Interviewer: What is the target?

Designer: A ParE-like toxin domain-containing protein from Candidatus Uhrbacteria, possibly just one domain of it.

Interviewer: Its sequence is MKIIIASSFDRDYQKLPQELQRVADKQIELLSADLAHPSLRLKKLGGHAHTWEIRISKGYRILIEFEGSTMILYRVGPHNITRRPV

The starting antibody Fv, numbered sequentially along each chain, is VH: QVQLVQSGAEVKKPGSSVKVSCKASGGTFKGYFISWVRQAPGQGLEWMGWIIHIIGNLNYAQKFQGRVIITADESSNTAYMELNSLKSEDTAVYYCAKLVFIVARQNPKGSGAFLDIWGQGTMVTVSS VL: DIVLTQTPLSLPVSLGDQASISCRSSQSFPGFDGNNFLHWYLQKPGQSPKLLIYKTSNRASGVPDRFSGSGSGTDFTLKISRVEAEDLGVYFCSQSYQDYPSTFGAGTKLELK

Structure prediction before any mutation:
């Protein structure tokens, strides 16, 4: 398993307020150690074959794609990003 | 603090199989990356494979491909490693351990892992 | 195919000594992320290995500050500033540069003179 942050994620991340950046960083650390940590609320997105999400705060999400044995964190932002995950 | 508790020592004949259990206590392993590592007497450490049950991901070291089966049972909070067609060279202590992954930026080769929490080990002796 | 060569294989010490253990990788760990790939474990007599240092220099939870890790490229070092009896055992370096943690050093036995 590899866990990588895509350049698209970095572009989203730079637009976040600093406090949300810190929360996102903490959630990524939890994700790297325990996919079932209760604060993550990991779930597969309905209607998407490869896309999962985790919660970073109320109304904010990280989008995850699994490609073989690679986990790709590719978006972060308001929950409406789940409508356009790719 | 989560602990990994393994099944007891086993003595096996060549050509048989062994199944070692690894149970999480003080938490759930459901989201864990469970790795299996062995150590022959007086030898170093050798990685065997891992499982991530929640996403159905499984990986075996090439040396063990075709002989090792790694599974998990969420209801019992237990991971298993089965090694088939045992030989005397398979005599070792078998460990389960929790992987923690290192997140990389844009470069997949920058991603790695380390073994955070280890089970106590299970001695498997293969002799006639 | 990454080989980790530990030196020395045996390190006799007196309690209170400084100890230094080397791990050399057959391949350089490239780039800014090079520190991500080298880890240290301690296996005390009769026990399982335990994580000691991860990502070259980060102490695992509960590891005293007398332990420090350093290095880059191919050359990595674990130092113990003042050896205590509880520090005795076998120290392994490990690399995770490849997709799997596929290699460990042969170990360095820290033992009393």

Where is the site?

Designer: It spans the target's opening residues, Met1 to Ile5, helical residues including Asp10, Ile28, Ser32 and Ala33, the Asp34 to Ala36 loop, and Phe66. Structures and outcomes here are all computed, not measured.

Interviewer: What does heavy-chain Pro108 to Thr, in CDR-H3, do?

Designer: It ranks about level with the start, which stays. Proline rests against target Ile4, whereas threonine only grazes Lys2, so the Ile4 contact seems dispensable.

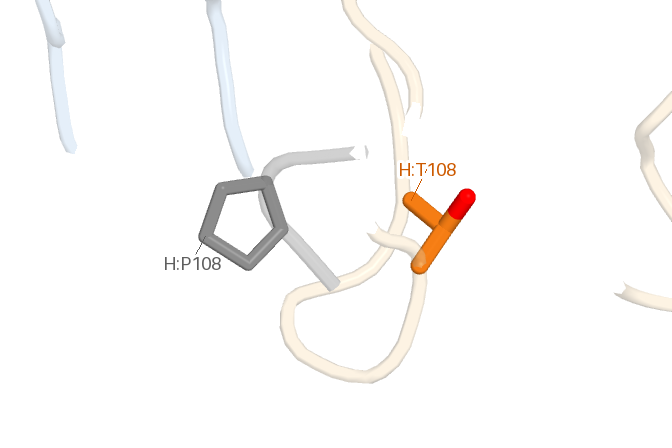
Heavy-chain Pro108 to Thr, old side chain gray and new orange, with no target residue (otherwise blue) near enough to draw. Dashes in these pictures mark polar contacts in a single prediction; a bond that most other predictions lack is treated as absent in the text.

Interviewer: And heavy-chain Pro108 to Lys?

Designer: The ranking again hardly moves, and proline stays. Lysine finds no lasting contact, which also suggests this side chain contributes little.

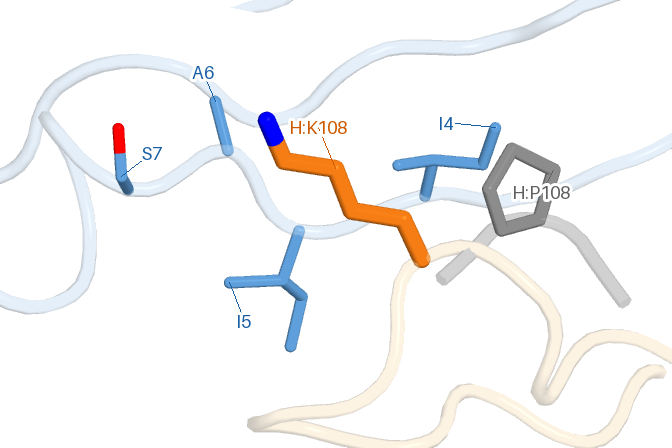
Heavy-chain Pro108 to Lys, with target Ile4 to Ser7.

Interviewer: What about heavy-chain Thr28 to Ile, in CDR-H1?

Designer: It is expected to hurt badly and is dropped. Threonine has no stable target contact, yet with isoleucine the complex cannot be placed reliably. The contacts don't explain why.

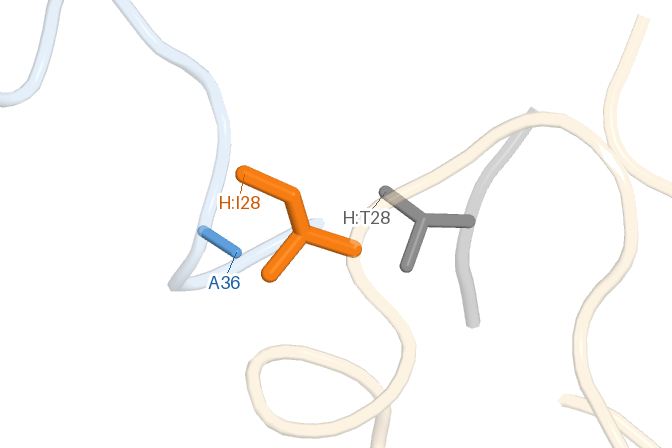
Heavy-chain Thr28 to Ile, with target Ala36.

Interviewer: How does heavy-chain Ile55 to Tyr, in CDR-H2, fare?

Designer: It ranks far lower, so isoleucine stays. Isoleucine nestles against target Leu35, Trp52 and Phe66, while tyrosine leaves the binding arrangement uncertain. This hydrophobic patch may not accommodate a large ring.

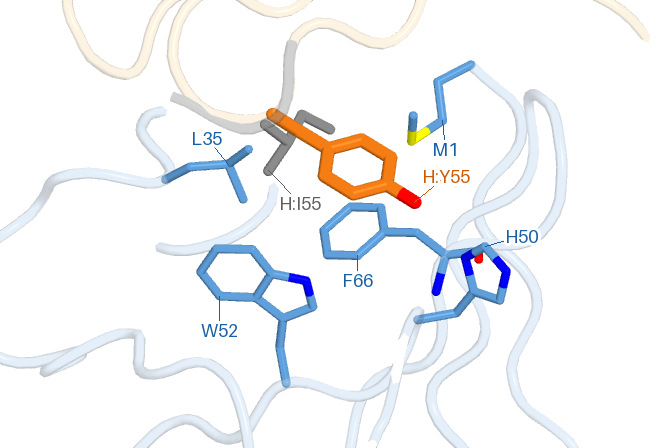
Heavy-chain Ile55 to Tyr, with target Leu35, Trp52 and Phe66.

Interviewer: And heavy-chain Tyr32 to Leu, in CDR-H1?

Designer: This is predicted to strengthen binding, and becomes the best design so far. Tyrosine lies against target Asp34, while leucine has no persistent partner here. Target Lys2 also loses its contact with heavy-chain Ser111 and its salt bridge with light-chain Asp99. Those losses don't account for the gain, but suggest the bridge is optional.

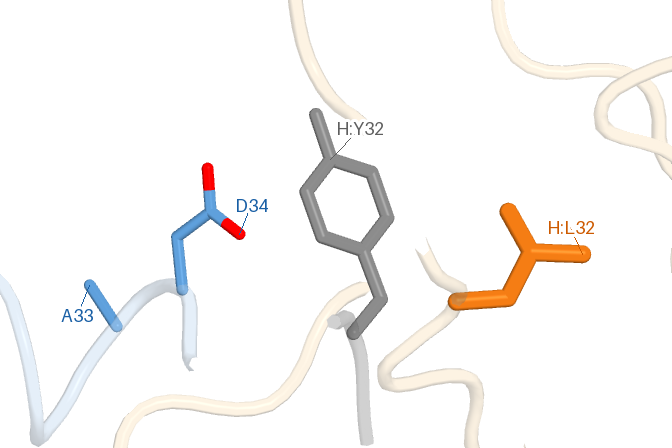
Heavy-chain Tyr32 to Leu, with target Ala33 and Asp34.

Interviewer: What happens with heavy-chain Ile52 to Pro in CDR-H2, plus Arg105 to Lys and Ser111 to Gly in CDR-H3?

Designer: The candidate is predicted to diminish binding and is set aside. Proline still meets target Met1, lysine keeps the Ile5 contact and Asp10 salt bridge, and position 111 remains marginal. Heavy-chain Phe101 gains a hydrogen bond to target Ser32, but heavy-chain Ile55 loses target Leu35. That loss may matter, though no single mutation can be blamed.

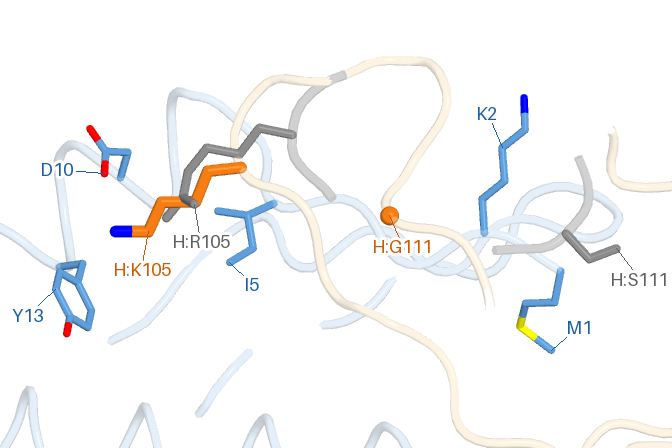
Heavy-chain Arg105 to Lys and Ser111 to Gly, with target Met1, Lys2, Ile5 and Asp10.

Interviewer: What of heavy-chain Phe101 to Trp, in CDR-H3?

Designer: It ranks much lower and is not kept. Tryptophan preserves the packing with target Met1 and Ile3 and adds to the hydrogen bonding with Ser32, while heavy-chain Pro108 loses a backbone hydrogen bond to target Lys2. Such modest shifts hardly explain the drop.

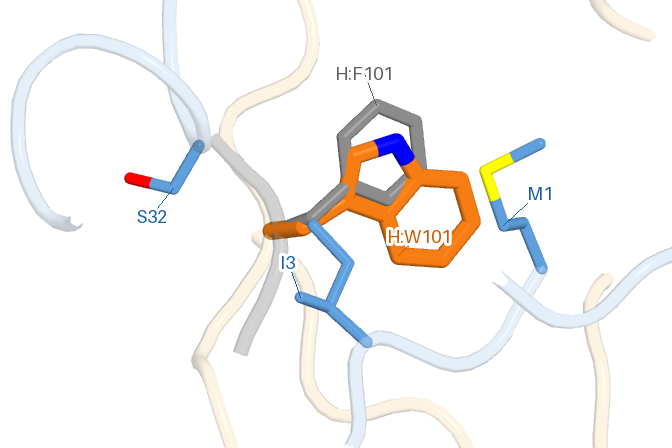
Heavy-chain Phe101 to Trp, with target Met1, Ile3 and Ser32.

Interviewer: And heavy-chain Phe33 to Asn, in CDR-H1, with Ile55 to Trp?

Designer: Together they are expected to hurt greatly, and both are discarded. The original residues each cover target Leu35, with isoleucine also reaching Phe66, but the new complex has no trustworthy model. Lost hydrophobic cover, excess bulk or both could be responsible.

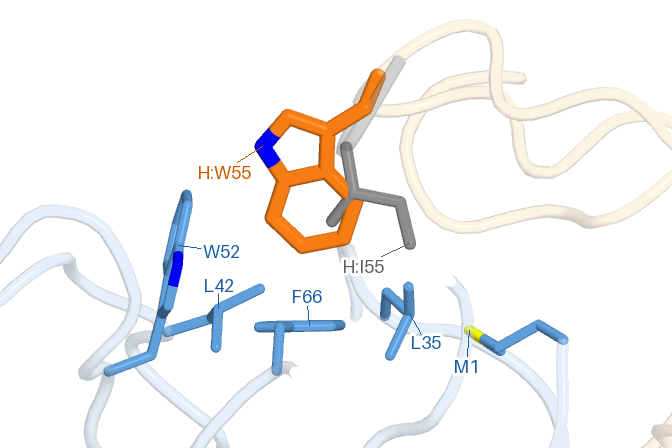
Heavy-chain Ile55 to Trp, overlaid on the earlier pose, with target Leu35, Trp52 and Phe66.

Interviewer: How about heavy-chain Thr28 to Ser, Ala104 to Gln and Gln106 to Gly?

Designer: The trio is predicted to boost binding, and all are carried forward. Position 28 still has no firm contact. In CDR-H3, position 104 keeps its backbone hydrogen bonds with target Ile3 and Ile5, and position 106 still just brushes Ile4. The unchanged contacts leave the gain unexplained and credit no particular mutation.

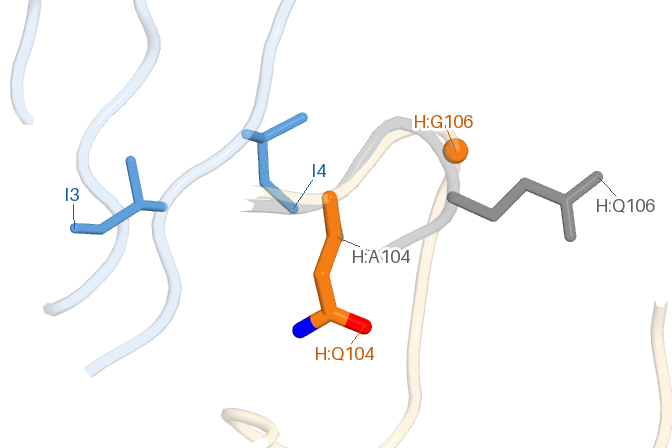
Heavy-chain Ala104 to Gln and Gln106 to Gly, with target Ile3 and Ile4.

Interviewer: Then heavy-chain Gln104 to Gly?

Designer: That ranks lower, so glutamine stays. The backbone bonds to target Ile3 and Ile5 survive, and heavy-chain Ser111 gains a hydrogen bond to Ile3, but heavy-chain Phe33 loses target Ser32. Glycine's flexibility may make this strand-like pairing costlier to hold.

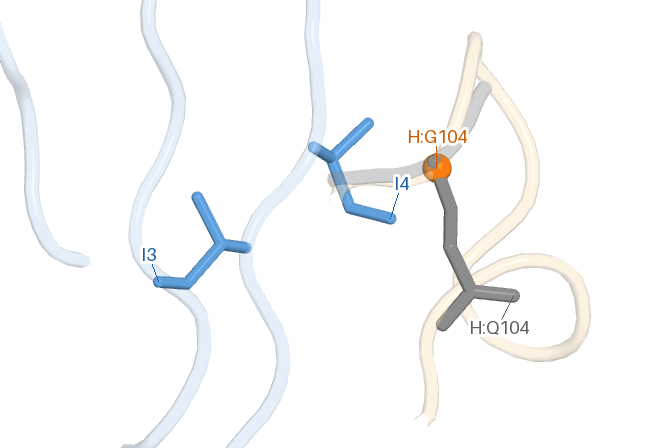
Heavy-chain Gln104 to Gly, with target Ile3 and Ile4.

Interviewer: What comes of heavy-chain Ile54 to Leu in CDR-H2, with Val103 to Pro in CDR-H3?

Designer: The pair is expected to help, giving a new best design so far. Leucine keeps the contact with target Leu35. Proline retains valine's hold on target Ile3, Ile5 and Ile28 and adds Ser32, to which heavy-chain Phe101 gains a hydrogen bond. Proline may fill the hydrophobic surface while stiffening the loop, but leucine could contribute too.

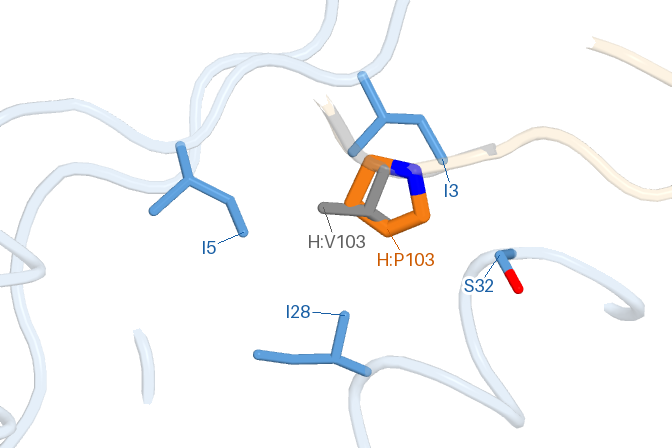
Heavy-chain Val103 to Pro, with target Ile3, Ile5, Ile28 and Ser32.

Interviewer: And heavy-chain Asn57 to Val, in CDR-H2, alongside Phe101 to Trp?

Designer: The ranking is essentially unchanged, and neither is adopted. Position 57 stays peripheral, near target Ser69. Tryptophan keeps target Met1 and Ile3, with less hydrogen bonding to Ser32. Heavy-chain Ile52 shifts from target Met1 to Leu35, and heavy-chain Phe33 loses target Ser32 and Ala33. Tryptophan's earlier penalty seems to depend on context, whether Val57 or the intervening mutations.

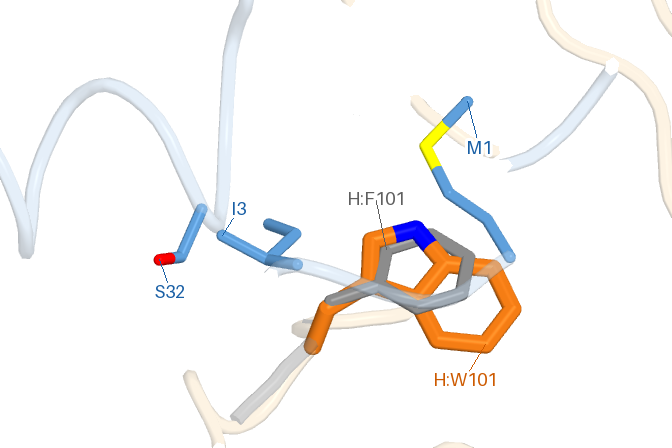
Heavy-chain Phe101 to Trp, with target Met1, Ile3 and Ser32.

Interviewer: What about heavy-chain Leu99 to Met, in CDR-H3?

Designer: It is predicted to make little difference, so leucine remains. Both only skim target Ser32 and Ala33. Heavy-chain Ile55 loses target Leu35 here too, so that loss alone need not be costly.

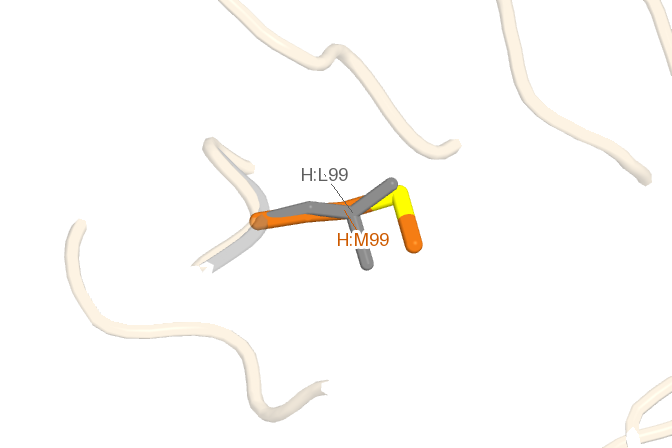
Heavy-chain Leu99 to Met, with no target residue near enough to draw.

Interviewer: And heavy-chain Asn107 to Ser, in the same loop?

Designer: It ranks about equal and is left out. A faint contact with target Lys2 disappears, while heavy-chain Ser111 gains a hydrogen bond to target Met1's backbone. Neither seems important.

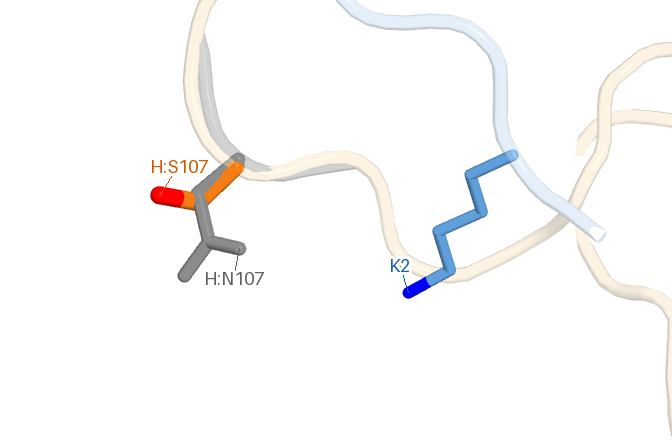
Heavy-chain Asn107 to Ser, with target Lys2.

Interviewer: How do heavy-chain Gly31 to Phe, Phe101 to Ser and Gln104 to Leu fare?

Designer: They are predicted to weaken binding sharply and are rejected. In CDR-H1, Phe31 touches target Leu35, Ala36 and Leu42 but lacks glycine's backbone bond to Leu35, and neighboring binder residues lose target Ser32, Asp34 and Ala36. Ser101 still touches target Ile3, but trades packing on Met1 for a hydrogen bond and loses the bonds to Ser32. Leu104 keeps the backbone pairing. Disruption at 31 or 101 seems likeliest, though neither is isolated.

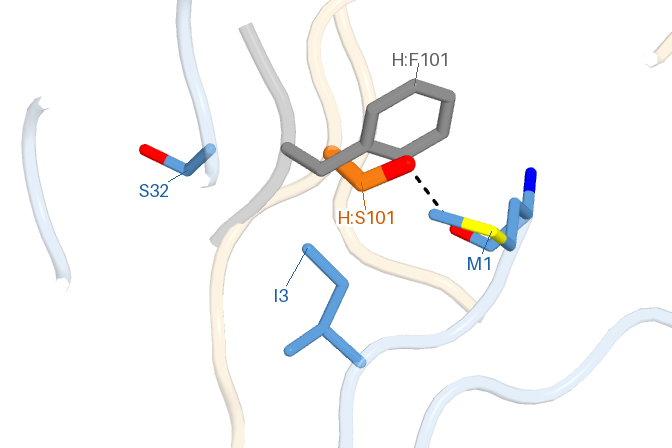
Heavy-chain Phe101 to Ser, with target Met1, Ile3 and Ser32.

Interviewer: And heavy-chain Ile55 to Asn with Pro108 to Asp?

Designer: This candidate ranks lower and is not retained. Asparagine gives up target Leu35 and Phe66, while aspartate loses Ile4 but keeps the backbone bond to Lys2. Contacts with target Ser32 also thin out. Since position 108 tolerates other mutations, a polar residue at 55 is the likelier cause.

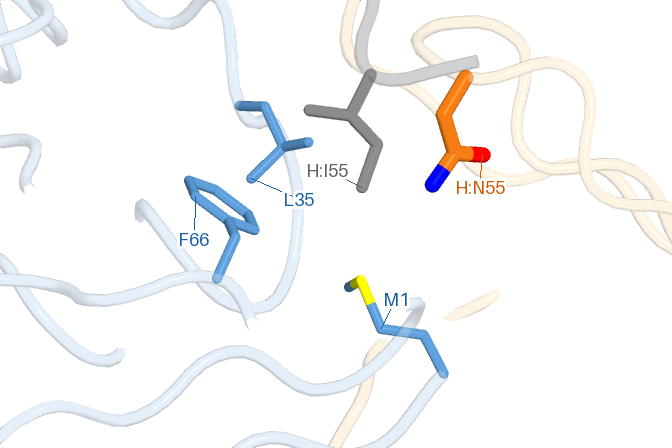
Heavy-chain Ile55 to Asn, with target Met1, Leu35 and Phe66.

Interviewer: Which design is best overall?

Designer: The one with heavy-chain Thr28 to Ser, Tyr32 to Leu, Ile54 to Leu, Val103 to Pro, Ala104 to Gln and Gln106 to Gly. It ranks far higher than the start, with a confidently modelled interface in which Leu32 does reach target Asp34.

Its sequence is VH: QVQLVQSGAEVKKPGSSVKVSCKASGGSFKGLFISWVRQAPGQGLEWMGWIIHLIGNLNYAQKFQGRVIITADESSNTAYMELNSLKSEDTAVYYCAKLVFIPQRGNPKGSGAFLDIWGQGTMVTVSS VL: DIVLTQTPLSLPVSLGDQASISCRSSQSFPGFDGNNFLHWYLQKPGQSPKLLIYKTSNRASGVPDRFSGSGSGTDFTLKISRVEAEDLGVYFCSQSYQDYPSTFGAGTKLELK

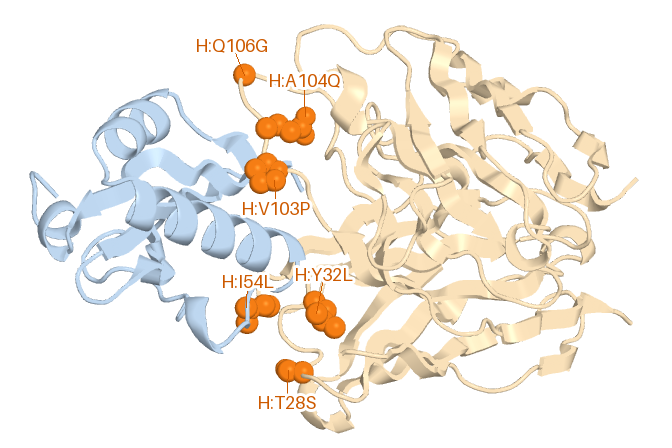
The final complex, target pale blue and binder pale orange, with changed side chains as orange spheres.

Interviewer: So what does this target want from a binder?

Designer: The predictions favor hydrophobic cover and backbone pairing from the heavy chain. In CDR-H3, that means phenylalanine at 101 over target Met1 and Ile3, compact proline at 103 against Ile3, Ile5 and Ile28, and glutamine over glycine at 104, whose backbone pairs with the target strand. A positive residue at 105 meets target Asp10, though its necessity is untested.

Around target Leu35, they favor heavy-chain Gly31, Phe33 and medium aliphatic residues at 54 and 55, with leucine over tyrosine at 32. Heavy-chain positions 99, 107 and 108 look tolerant. The choices to avoid are isoleucine at 28, large rings at 55 and probably polar residues there, with caution over bulk at 31 or replacing Phe101.